The binder covers a surface made mostly of loops, with a few strand and helix residues among them, on a YbaK/aminoacyl-tRNA synthetase-associated domain-containing protein. Every structure and binding effect described here is computed, not measured.

The target, possibly one domain of the full protein: MEIYDYLDTHGIEYERHDHPPVFTCEDVNRLVPELPGMKTKNLFICDNKGKQHFLVTLPDEKSVDLKSFGEALSVKKLRFASAGRLEKHLKLEPGAVTILGVMNDDARQVRVIVDQAIWEADALQCHPLVNTATLVIALDQVRKFLDATGHEATVMDVPSRN

The starting design, a 78-residue minibinder: GEENYLSAAEVEKRLKAMKAEVKKMIDAGKSEKEVIAYAYNFVKALAKKADDDQAERAWKVFYLFKEYIKKTYAKLNQ

Structure prediction before any mutation:
Amino acid sequence: MEIYDYLDTHGIEYERHDHPPVFTCEDVNRLVPELPGMKTKNLFICDNKGKQHFLVTLPDEKSVDLKSFGEALSVKKLRFASAGRLEKHLKLEPGAVTILGVMNDDARQVRVIVDQAIWEADALQCHPLVNTATLVIALDQVRKFLDATGHEATVMDVPSRN
Amino acid sequence: GEENYLSAAEVEKRLKAMKAEVKKMIDAGKSEKEVIAYAYNFVKALAKKADDDQAERAWKVFYLFKEYIKKTYAKLNQ
């Protein structure tokens, strides 16, 4: 199911902002207008054994401290999950991870972790898996989305290196 | 740390070199599949030599550049 079909079917409201196609990070800065909502970074992380998987949403400017984060979660040796695990669990590609990908986690095997700053935001900017649009989704609609997918967000101050 | 990761500047230099090689491959008539596989494997190897921030950046660069490759081949097939 495509992201838009899922959102519409579940009555999730969003603002779609079309822009010229972006092919570089410089293109994003130049061609994507100033939009409301917090810019986000989405990381797919797993434990050392590859038994636990986490989708972590945090402000775009934060850099996760994996060692401290593992300690906070009582999980040994967190690492970024492989491209294969990302495709298997979320049907996503490296470099295009989005919180919206948990709509594909039917078995609810991915734990959703949201940085406290995200949970306090009015809205989030989300990647809709195309390079010609950006979504702005109010936080109450993000919560509605997570309810529809059956994921309960763990809210925490994600340890950072910066 | 104990790890000898590439600097951000070195990662950027290698990404530019990968893009230049892709351009040469397209001009030489390589298939879309071959070109994407080259870029993917290049970034996969590069990410192993980079810290987590630079690895994530390298993968984002790959994702966006793949869209550029796909658009380029779509134009060639018109």

The binder lays its third helix across this surface. The early part lies near the target's Phe80 and Arg161, the middle crosses the target loop from Glu93 to Ala96, and the later part meets target Phe23. Each trial changes the best binder so far, called the incumbent.

## Trial 1: position 65

Phenylalanine 65, which only grazes target Phe23, is changed to tryptophan. The result is a large predicted loss, and the variant has no reliable placement on the target. So faint a contact explains little, though the larger ring may disturb the binder's own packing.

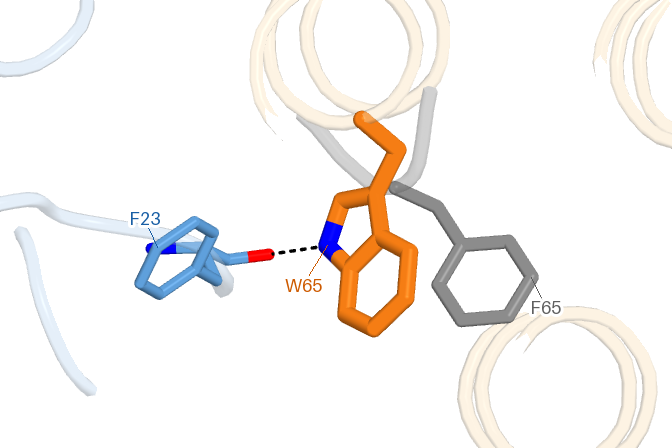
Phenylalanine 65 to tryptophan beside target Phe23, with the old side chain gray, the new one orange and the target blue. Throughout, dashed lines are the polar contacts of just the one model drawn; a bond that most other predictions lack is treated as absent in the text.

## Trial 2: positions 52 and 68

The changes are aspartate 52 to phenylalanine and tyrosine 68 to isoleucine. Asp52 rests against target Phe80, and Tyr68 against target Phe23. Together they are predicted to weaken binding. The modelled complex is too uncertain to show new contacts, and either change could be responsible.

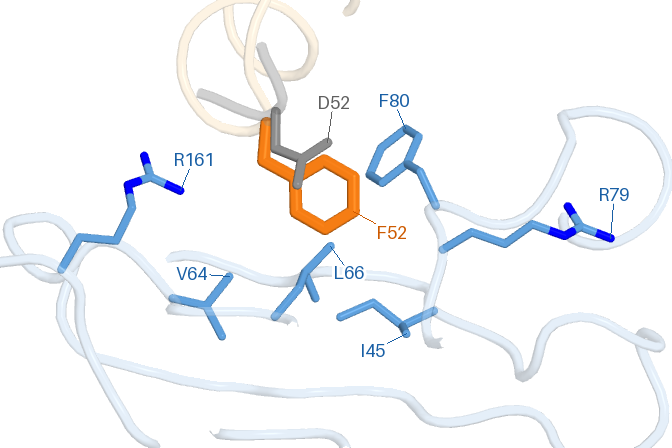
Aspartate 52 to phenylalanine, with target Ile45, Val64, Leu66, Phe80 and Arg161.

## Trial 3: position 63

Tyrosine 63, lying against target Glu93, Gly95 and Ala96, is changed to arginine. Predicted binding is greatly reduced, and no dependable pose emerges. Arginine could in principle pair with the glutamate, but a glycine-containing loop exposes its backbone, which a flat aromatic ring probably covers better.

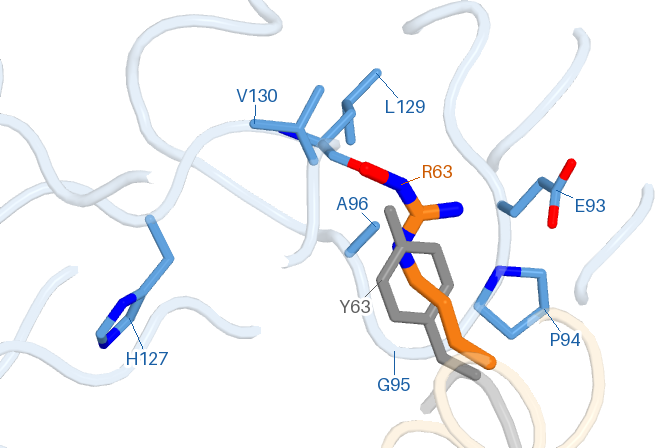
Tyrosine 63 to arginine, with target Glu93 to Ala96 and His127.

## Trial 4: positions 56 and 67

This trial changes glutamate 56 to aspartate and glutamate 67 to aspartate. Glu56 brushes target Asn42 and Leu43, while Glu67 sits against target Phe23 and Asn131. The pair is predicted to be harmful, leaving the binder's placement uncertain. Both charges are preserved, so shorter reach or aspartate's poorer fit in a helix may be the cause.

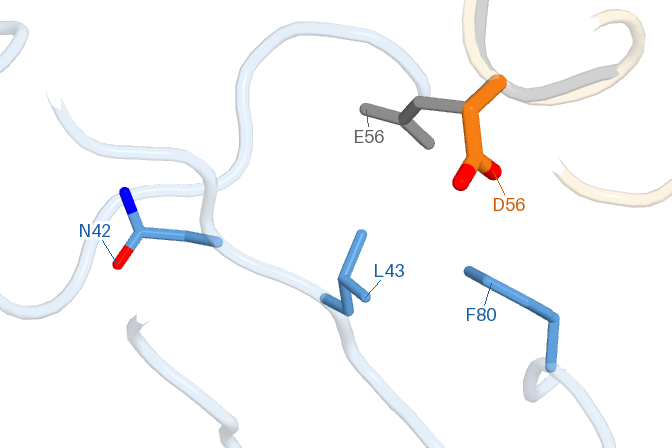
Glutamate 56 to aspartate, laid onto the earlier design's pose near target Asn42, Leu43 and Phe80.

## Trial 5: position 68

Tyrosine 68, a neighbour of target Phe23, is changed to glutamate. This brings a predicted loss, with no trustworthy view of the new contacts. A carboxylate is likely a poorer partner for a phenyl ring than tyrosine is. The starting design is still the incumbent.

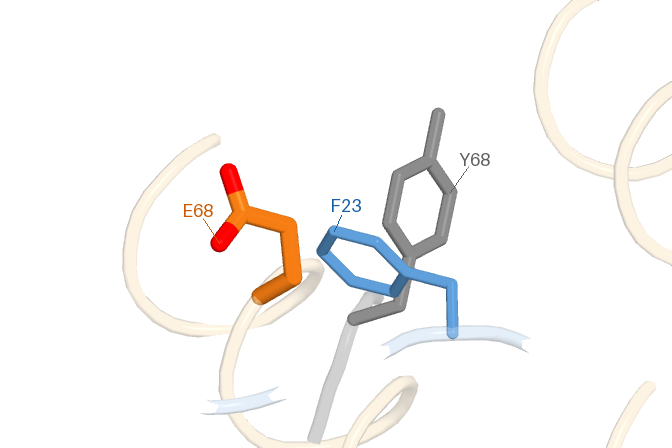
Tyrosine 68 to glutamate beside target Phe23.

## Trial 6: position 67

Glutamate 67, in contact with target Phe23 and Asn131, is changed to glutamine. Predicted binding is improved, and this variant becomes the incumbent.

Gln67 touches the same target residues. Glutamine has nearly the shape of glutamate without its charge, so the likely benefit is a lower cost of shedding water beside the aromatic ring. The chemistry of a contact can matter even when the partners stay the same.

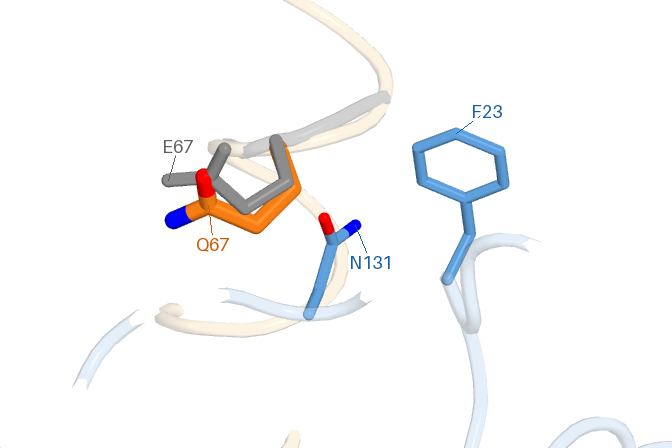
Glutamate 67 to glutamine, with target Phe23 and Asn131.

## Trial 7: positions 60 and 64

Lysine 60 to leucine is combined with leucine 64 to methionine. Lys60 touches target Cys25, and Leu64 nestles against the target stretch from Val22 to Cys25. The combination is predicted to weaken binding greatly, and the complex cannot be modelled with confidence. Methionine may fit that stretch less well than branched leucine, but its effect cannot be separated from that of replacing the lysine.

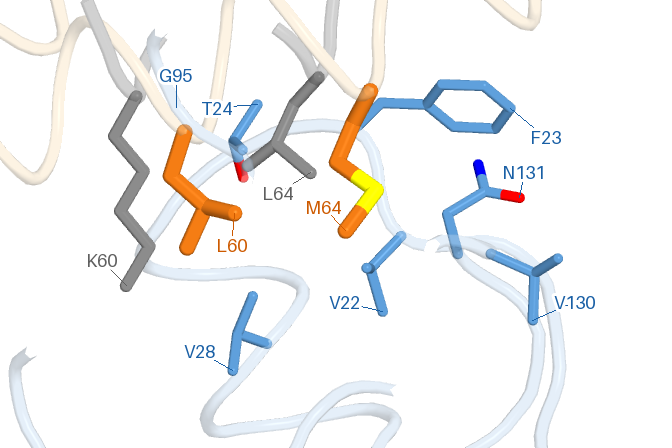
Leucine 64 to methionine and lysine 60 to leucine, with target Val22, Phe23, Thr24 and Gly95.

## Trial 8: position 63

Tyrosine 63 to arginine is tried on the incumbent carrying Gln67, replacing the ring that covers target Glu93, Gly95 and Ala96. A large predicted loss follows, again without a reliable pose. The same outcome in both backgrounds supports the inference that this loop suits a ring better than a flexible, charged chain.

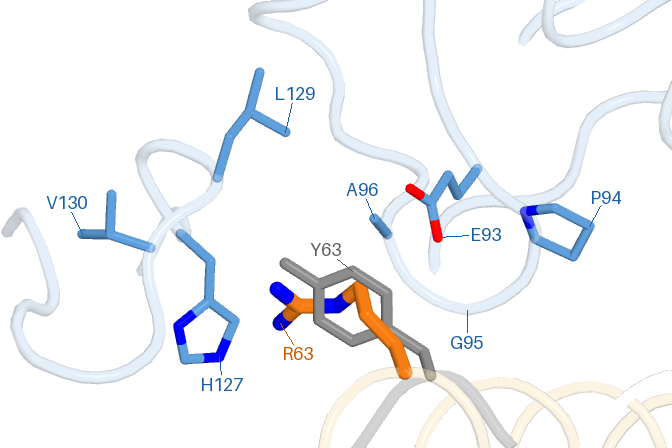
Tyrosine 63 to arginine among target Glu93, Gly95, Ala96 and His127.

## Trial 9: positions 60 and 67

The changes are lysine 60 to threonine and glutamine 67 to glutamate. Lys60 meets target Cys25, and Gln67 meets target Phe23 and Asn131. Predicted binding is sharply reduced, and the new contacts are unresolved. Restoring glutamate undoes the predicted gain of trial 6 and probably accounts for part of this. Threonine, short and less suited to helices, may add to the cost.

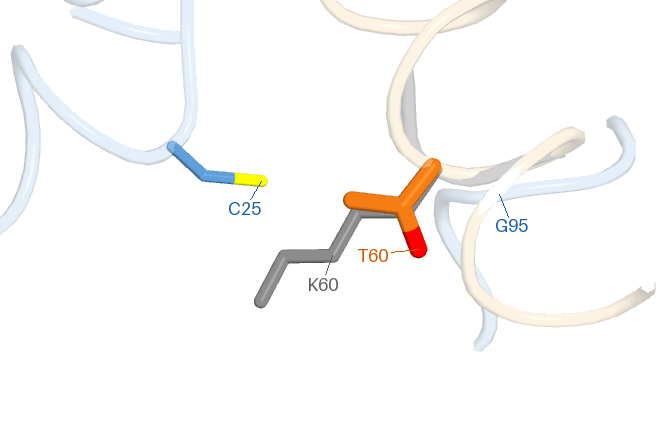
Lysine 60 to threonine, laid onto the earlier design's pose near target Cys25 and Gly95.

## Trial 10: positions 53 and 63

Aspartate 53 to alanine comes with tyrosine 63 to alanine. The binder's Asp53 forms a hydrogen bond to target Ser63 and a salt bridge with target Arg161, while its Tyr63 covers target Glu93, Gly95 and Ala96. The pair is predicted to be very harmful, and no convincing complex forms in the model. A methyl group can replace neither the polar interactions nor the ring, so both changes plausibly contribute.

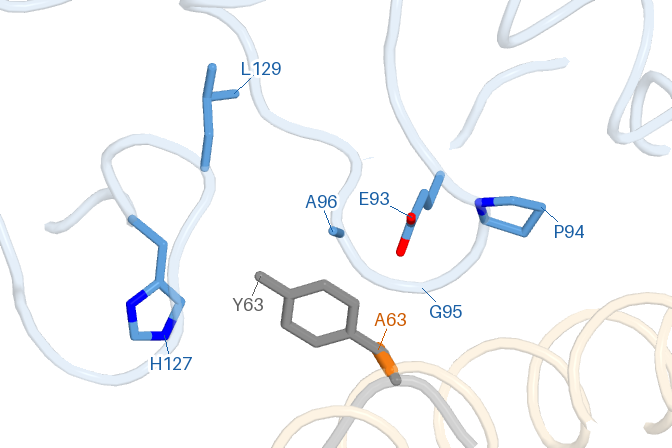
Tyrosine 63 to alanine, with target Glu93 to Ala96, His127 and Leu129.

## Trial 11: position 52

Aspartate 52, resting against target Phe80, is changed to valine. The outcome is a large predicted gain, and Val52 joins Gln67 in the incumbent.

Valine contacts target Leu43 as well as Phe80, and its neighbours adjust. Binder Glu56 now settles against those same residues, and binder Asp53 trades its hydrogen bond to target Ser63 for one to the backbone of target Val64. The likely explanation is that a charge was costly against this hydrophobic patch, whereas a compact nonpolar group lets the start of the helix seat more comfortably.

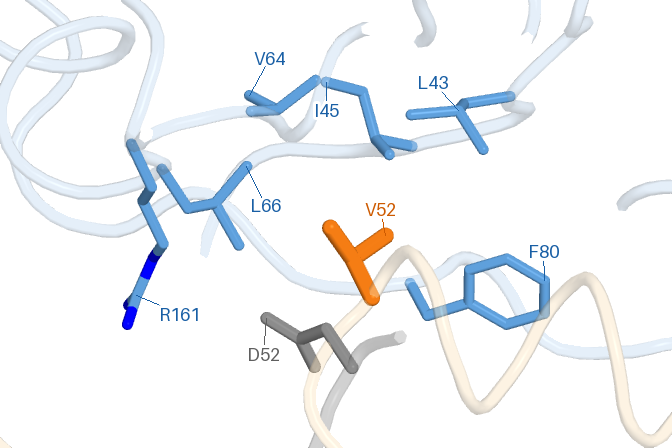
Aspartate 52 to valine, with target Leu43, Ile45, Val64, Leu66 and Phe80.

## Trial 12: position 56

Glutamate 56, now against target Leu43 and Phe80, is changed to lysine. The charge reversal is predicted to weaken binding severely, and the binder's position becomes uncertain. Target Lys41 lies nearby, so repulsion between positive charges is a reasonable guess.

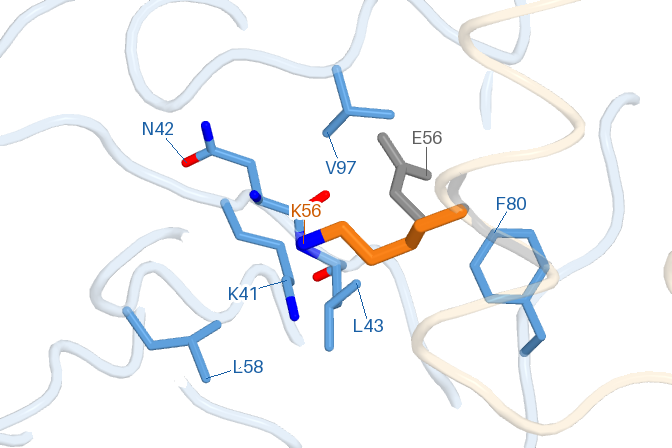
Glutamate 56 to lysine, laid onto the earlier design's pose near target Lys41, Leu43 and Phe80.

## Trial 13: positions 65 and 71

Phenylalanine 65 to leucine is paired with lysine 71 to methionine. Phe65 only skims target Phe23, whereas Lys71 leans on it. The pair is predicted to be helpful, and both changes are carried forward.

Leu65 remains at the margin and Met71 keeps the contact with target Phe23. Binder Lys60 also comes near the like-charged target Lys39. Methionine may offer the ring a better nonpolar partner, or leucine may suit the binder's own packing, but neither is tested alone.

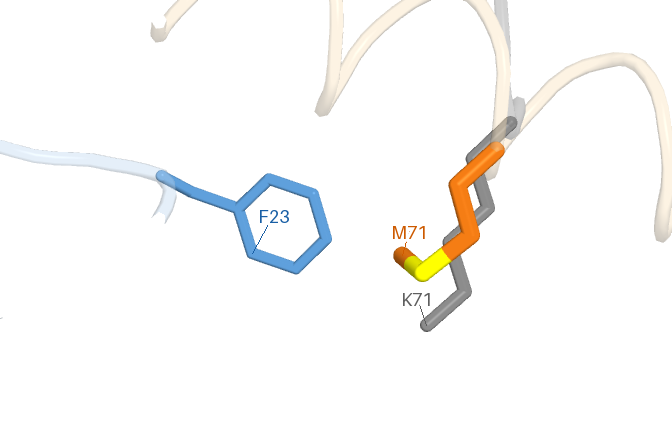
Lysine 71 to methionine beside target Phe23.

## Trial 14: position 53

Aspartate 53 is changed to phenylalanine. In the incumbent it forms salt bridges with target Lys41 and Arg161, touches target Ser63, and accepts a hydrogen bond from the backbone of target Val64. Predicted binding is reduced.

The ring makes only glancing contact with target Lys41, Ser63 and Arg161, and binder Ala55 and Trp59 lose touch with target Phe80. In exchange, binder Glu56 pairs with target Lys41, binder Tyr63 hydrogen-bonds to target His127, and binder Leu64 reaches target Val28. These additions apparently cannot make up for removing a carboxylate from a positively charged site.

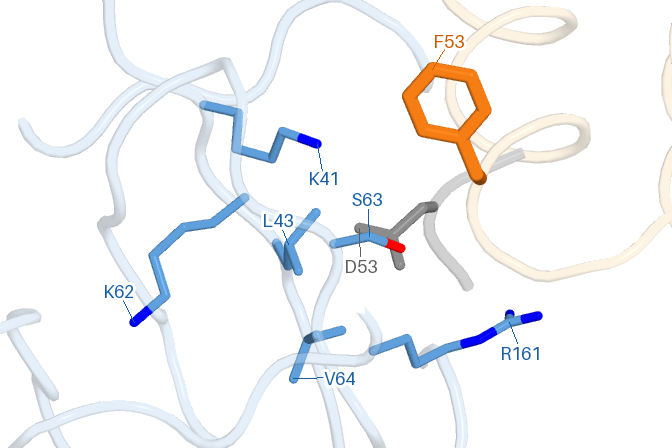
Aspartate 53 to phenylalanine, with target Lys41, Ser63, Val64 and Arg161.

## Trial 15: positions 52 and 57

The changes are valine 52 to phenylalanine and arginine 57 to phenylalanine. In this incumbent Val52 sits on target Leu66 and Phe80, while Arg57 scarcely reaches target Cys25. A large predicted loss results.

Phe52 touches target Leu43, Ile45, Val64, Leu66 and Phe80, and Phe57 stays peripheral. However, binder Asp51 loses its salt bridge to target Arg161, binder Trp59 leaves target Phe80, and binder Asp53 shifts its hydrogen bond from target Val64 back to Ser63. The ring at 52 may fill the patch at its neighbours' expense, although the change at 57 could also be responsible.

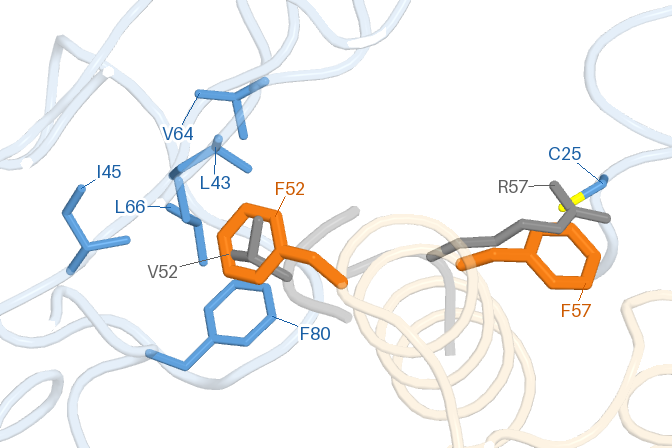
Valine 52 and arginine 57 to phenylalanine, with target Cys25, Leu43, Leu66 and Phe80.

## Trial 16: position 61

Valine 61, in marginal contact with target Cys25, is changed to leucine. This is predicted to weaken binding. Leucine makes the same faint contact, so the interface offers no explanation.

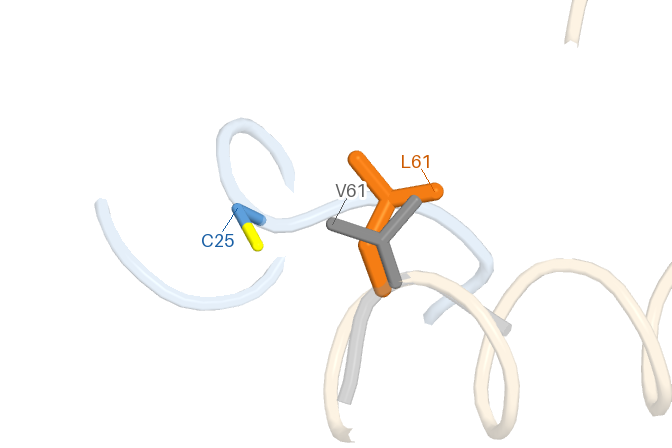
Valine 61 to leucine near target Cys25.

## Trial 17: position 66

Lysine 66, which forms a salt bridge with target Glu93, is changed to arginine. The swap is predicted to be harmful. The bridge survives, but binder Tyr63 loses its contact with target Glu93 and gains a hydrogen bond to the backbone of target Leu129. The broader charged group may therefore disturb how the tyrosine sits on the loop.

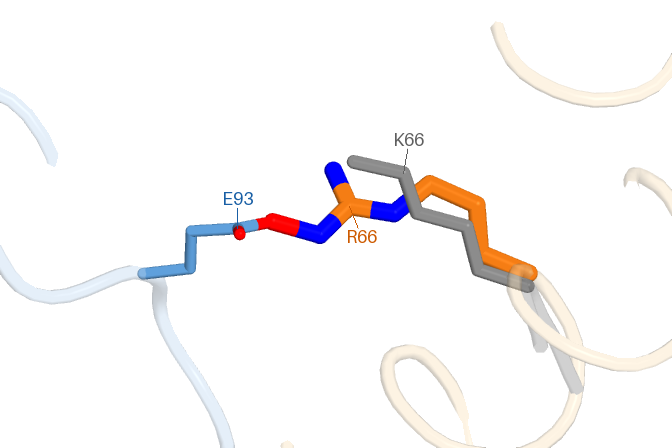
Lysine 66 to arginine beside target Glu93.

## Trial 18: positions 55 and 67

Alanine 55 to methionine accompanies glutamine 67 to alanine. Ala55 touches target Phe80, and Gln67 touches target Phe23 and Asn131. Predicted binding is essentially unchanged, and the incumbent stays.

Met55 still meets target Phe80, while Ala67 keeps target Phe23 but not Asn131. Binder Tyr40 gains contact with target Ala83, and binder Lys60 is no longer close to target Lys39. The changes may offset each other, or position 67 may simply need to be uncharged.

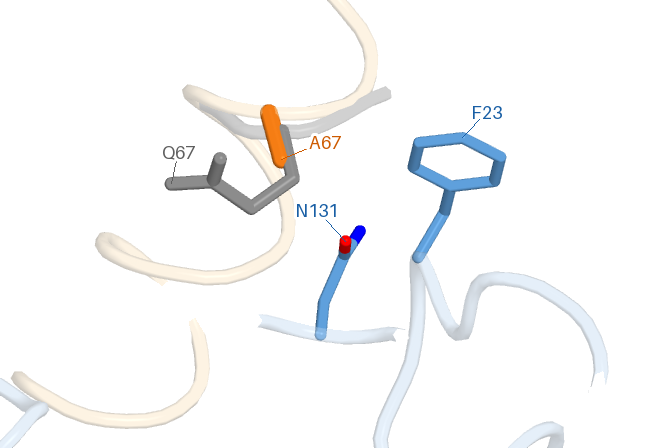
Glutamine 67 to alanine, with target Phe23 and Asn131.

## Trial 19: position 66

Lysine 66, the salt-bridge partner of target Glu93, is changed to tyrosine. Predicted binding is greatly reduced. Tyr66 finds no lasting contact, and farther away binder Asp51, Val52 and Ala55 lose target Arg161, Leu66 and Phe80, respectively. Since arginine costs less than tyrosine here, the charge pair probably helps hold the helix in position, with lysine providing the best fit of those tried.

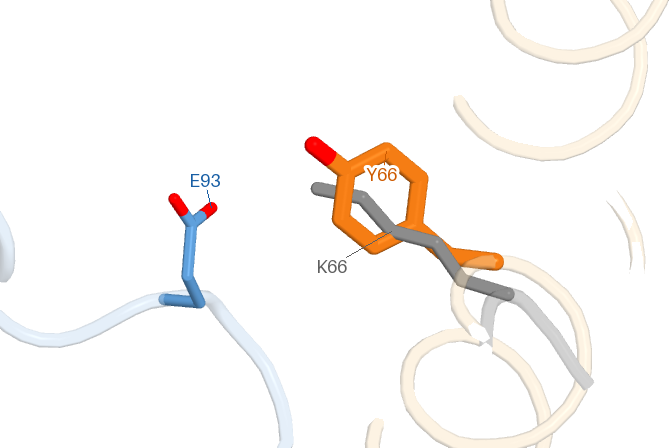
Lysine 66 to tyrosine beside target Glu93.

## The resulting design

The overall best is the variant from trial 13, a large predicted gain over the start. It carries aspartate 52 to valine, phenylalanine 65 to leucine, glutamate 67 to glutamine and lysine 71 to methionine.

Its sequence: GEENYLSAAEVEKRLKAMKAEVKKMIDAGKSEKEVIAYAYNFVKALAKKADVDQAERAWKVFYLLKQYIKMTYAKLNQ

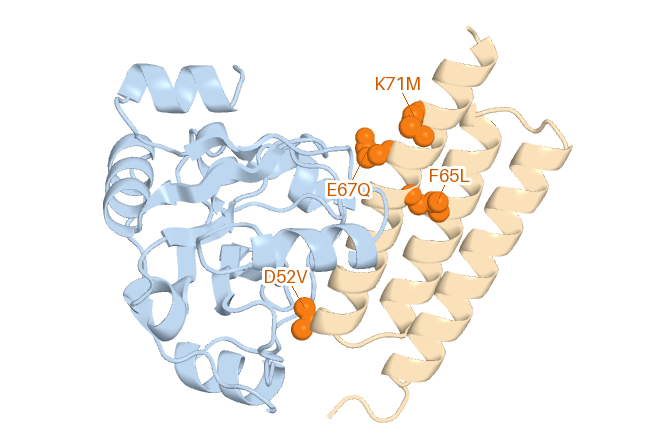
The final complex, with the target pale blue, the binder pale orange and the side chains that differ from the start as orange spheres.

## What the predictions favor

At the start of the binder's third helix, the predictions favor a compact hydrophobic residue at 52, against target Leu66 and Phe80, with acidic residues around it. Binder Asp51 pairs with target Arg161, and binder Asp53 with target Lys41 and Arg161. At binder position 56, glutamate is strongly preferred to lysine.

In the middle, they favor keeping binder Tyr63 over the target loop around Gly95, and binder Lys66 paired with target Glu93. Binder Trp59 covers target Phe80 and Pro94, and binder Leu64 covers target Val22 to Cys25, though no trial isolates either. Around target Phe23, the preferred binder surface is uncharged, with Gln67, Tyr68 and Met71, the last supported only together with Leu65.

The predictions disfavor acids at binder positions 52, 67 and 68, which face the target's phenylalanine rings, and aromatic replacements for the salt-bridging residues at 53 and 66. They also disfavor extra bulk at 61 and 65, even though those binder positions hardly meet the target.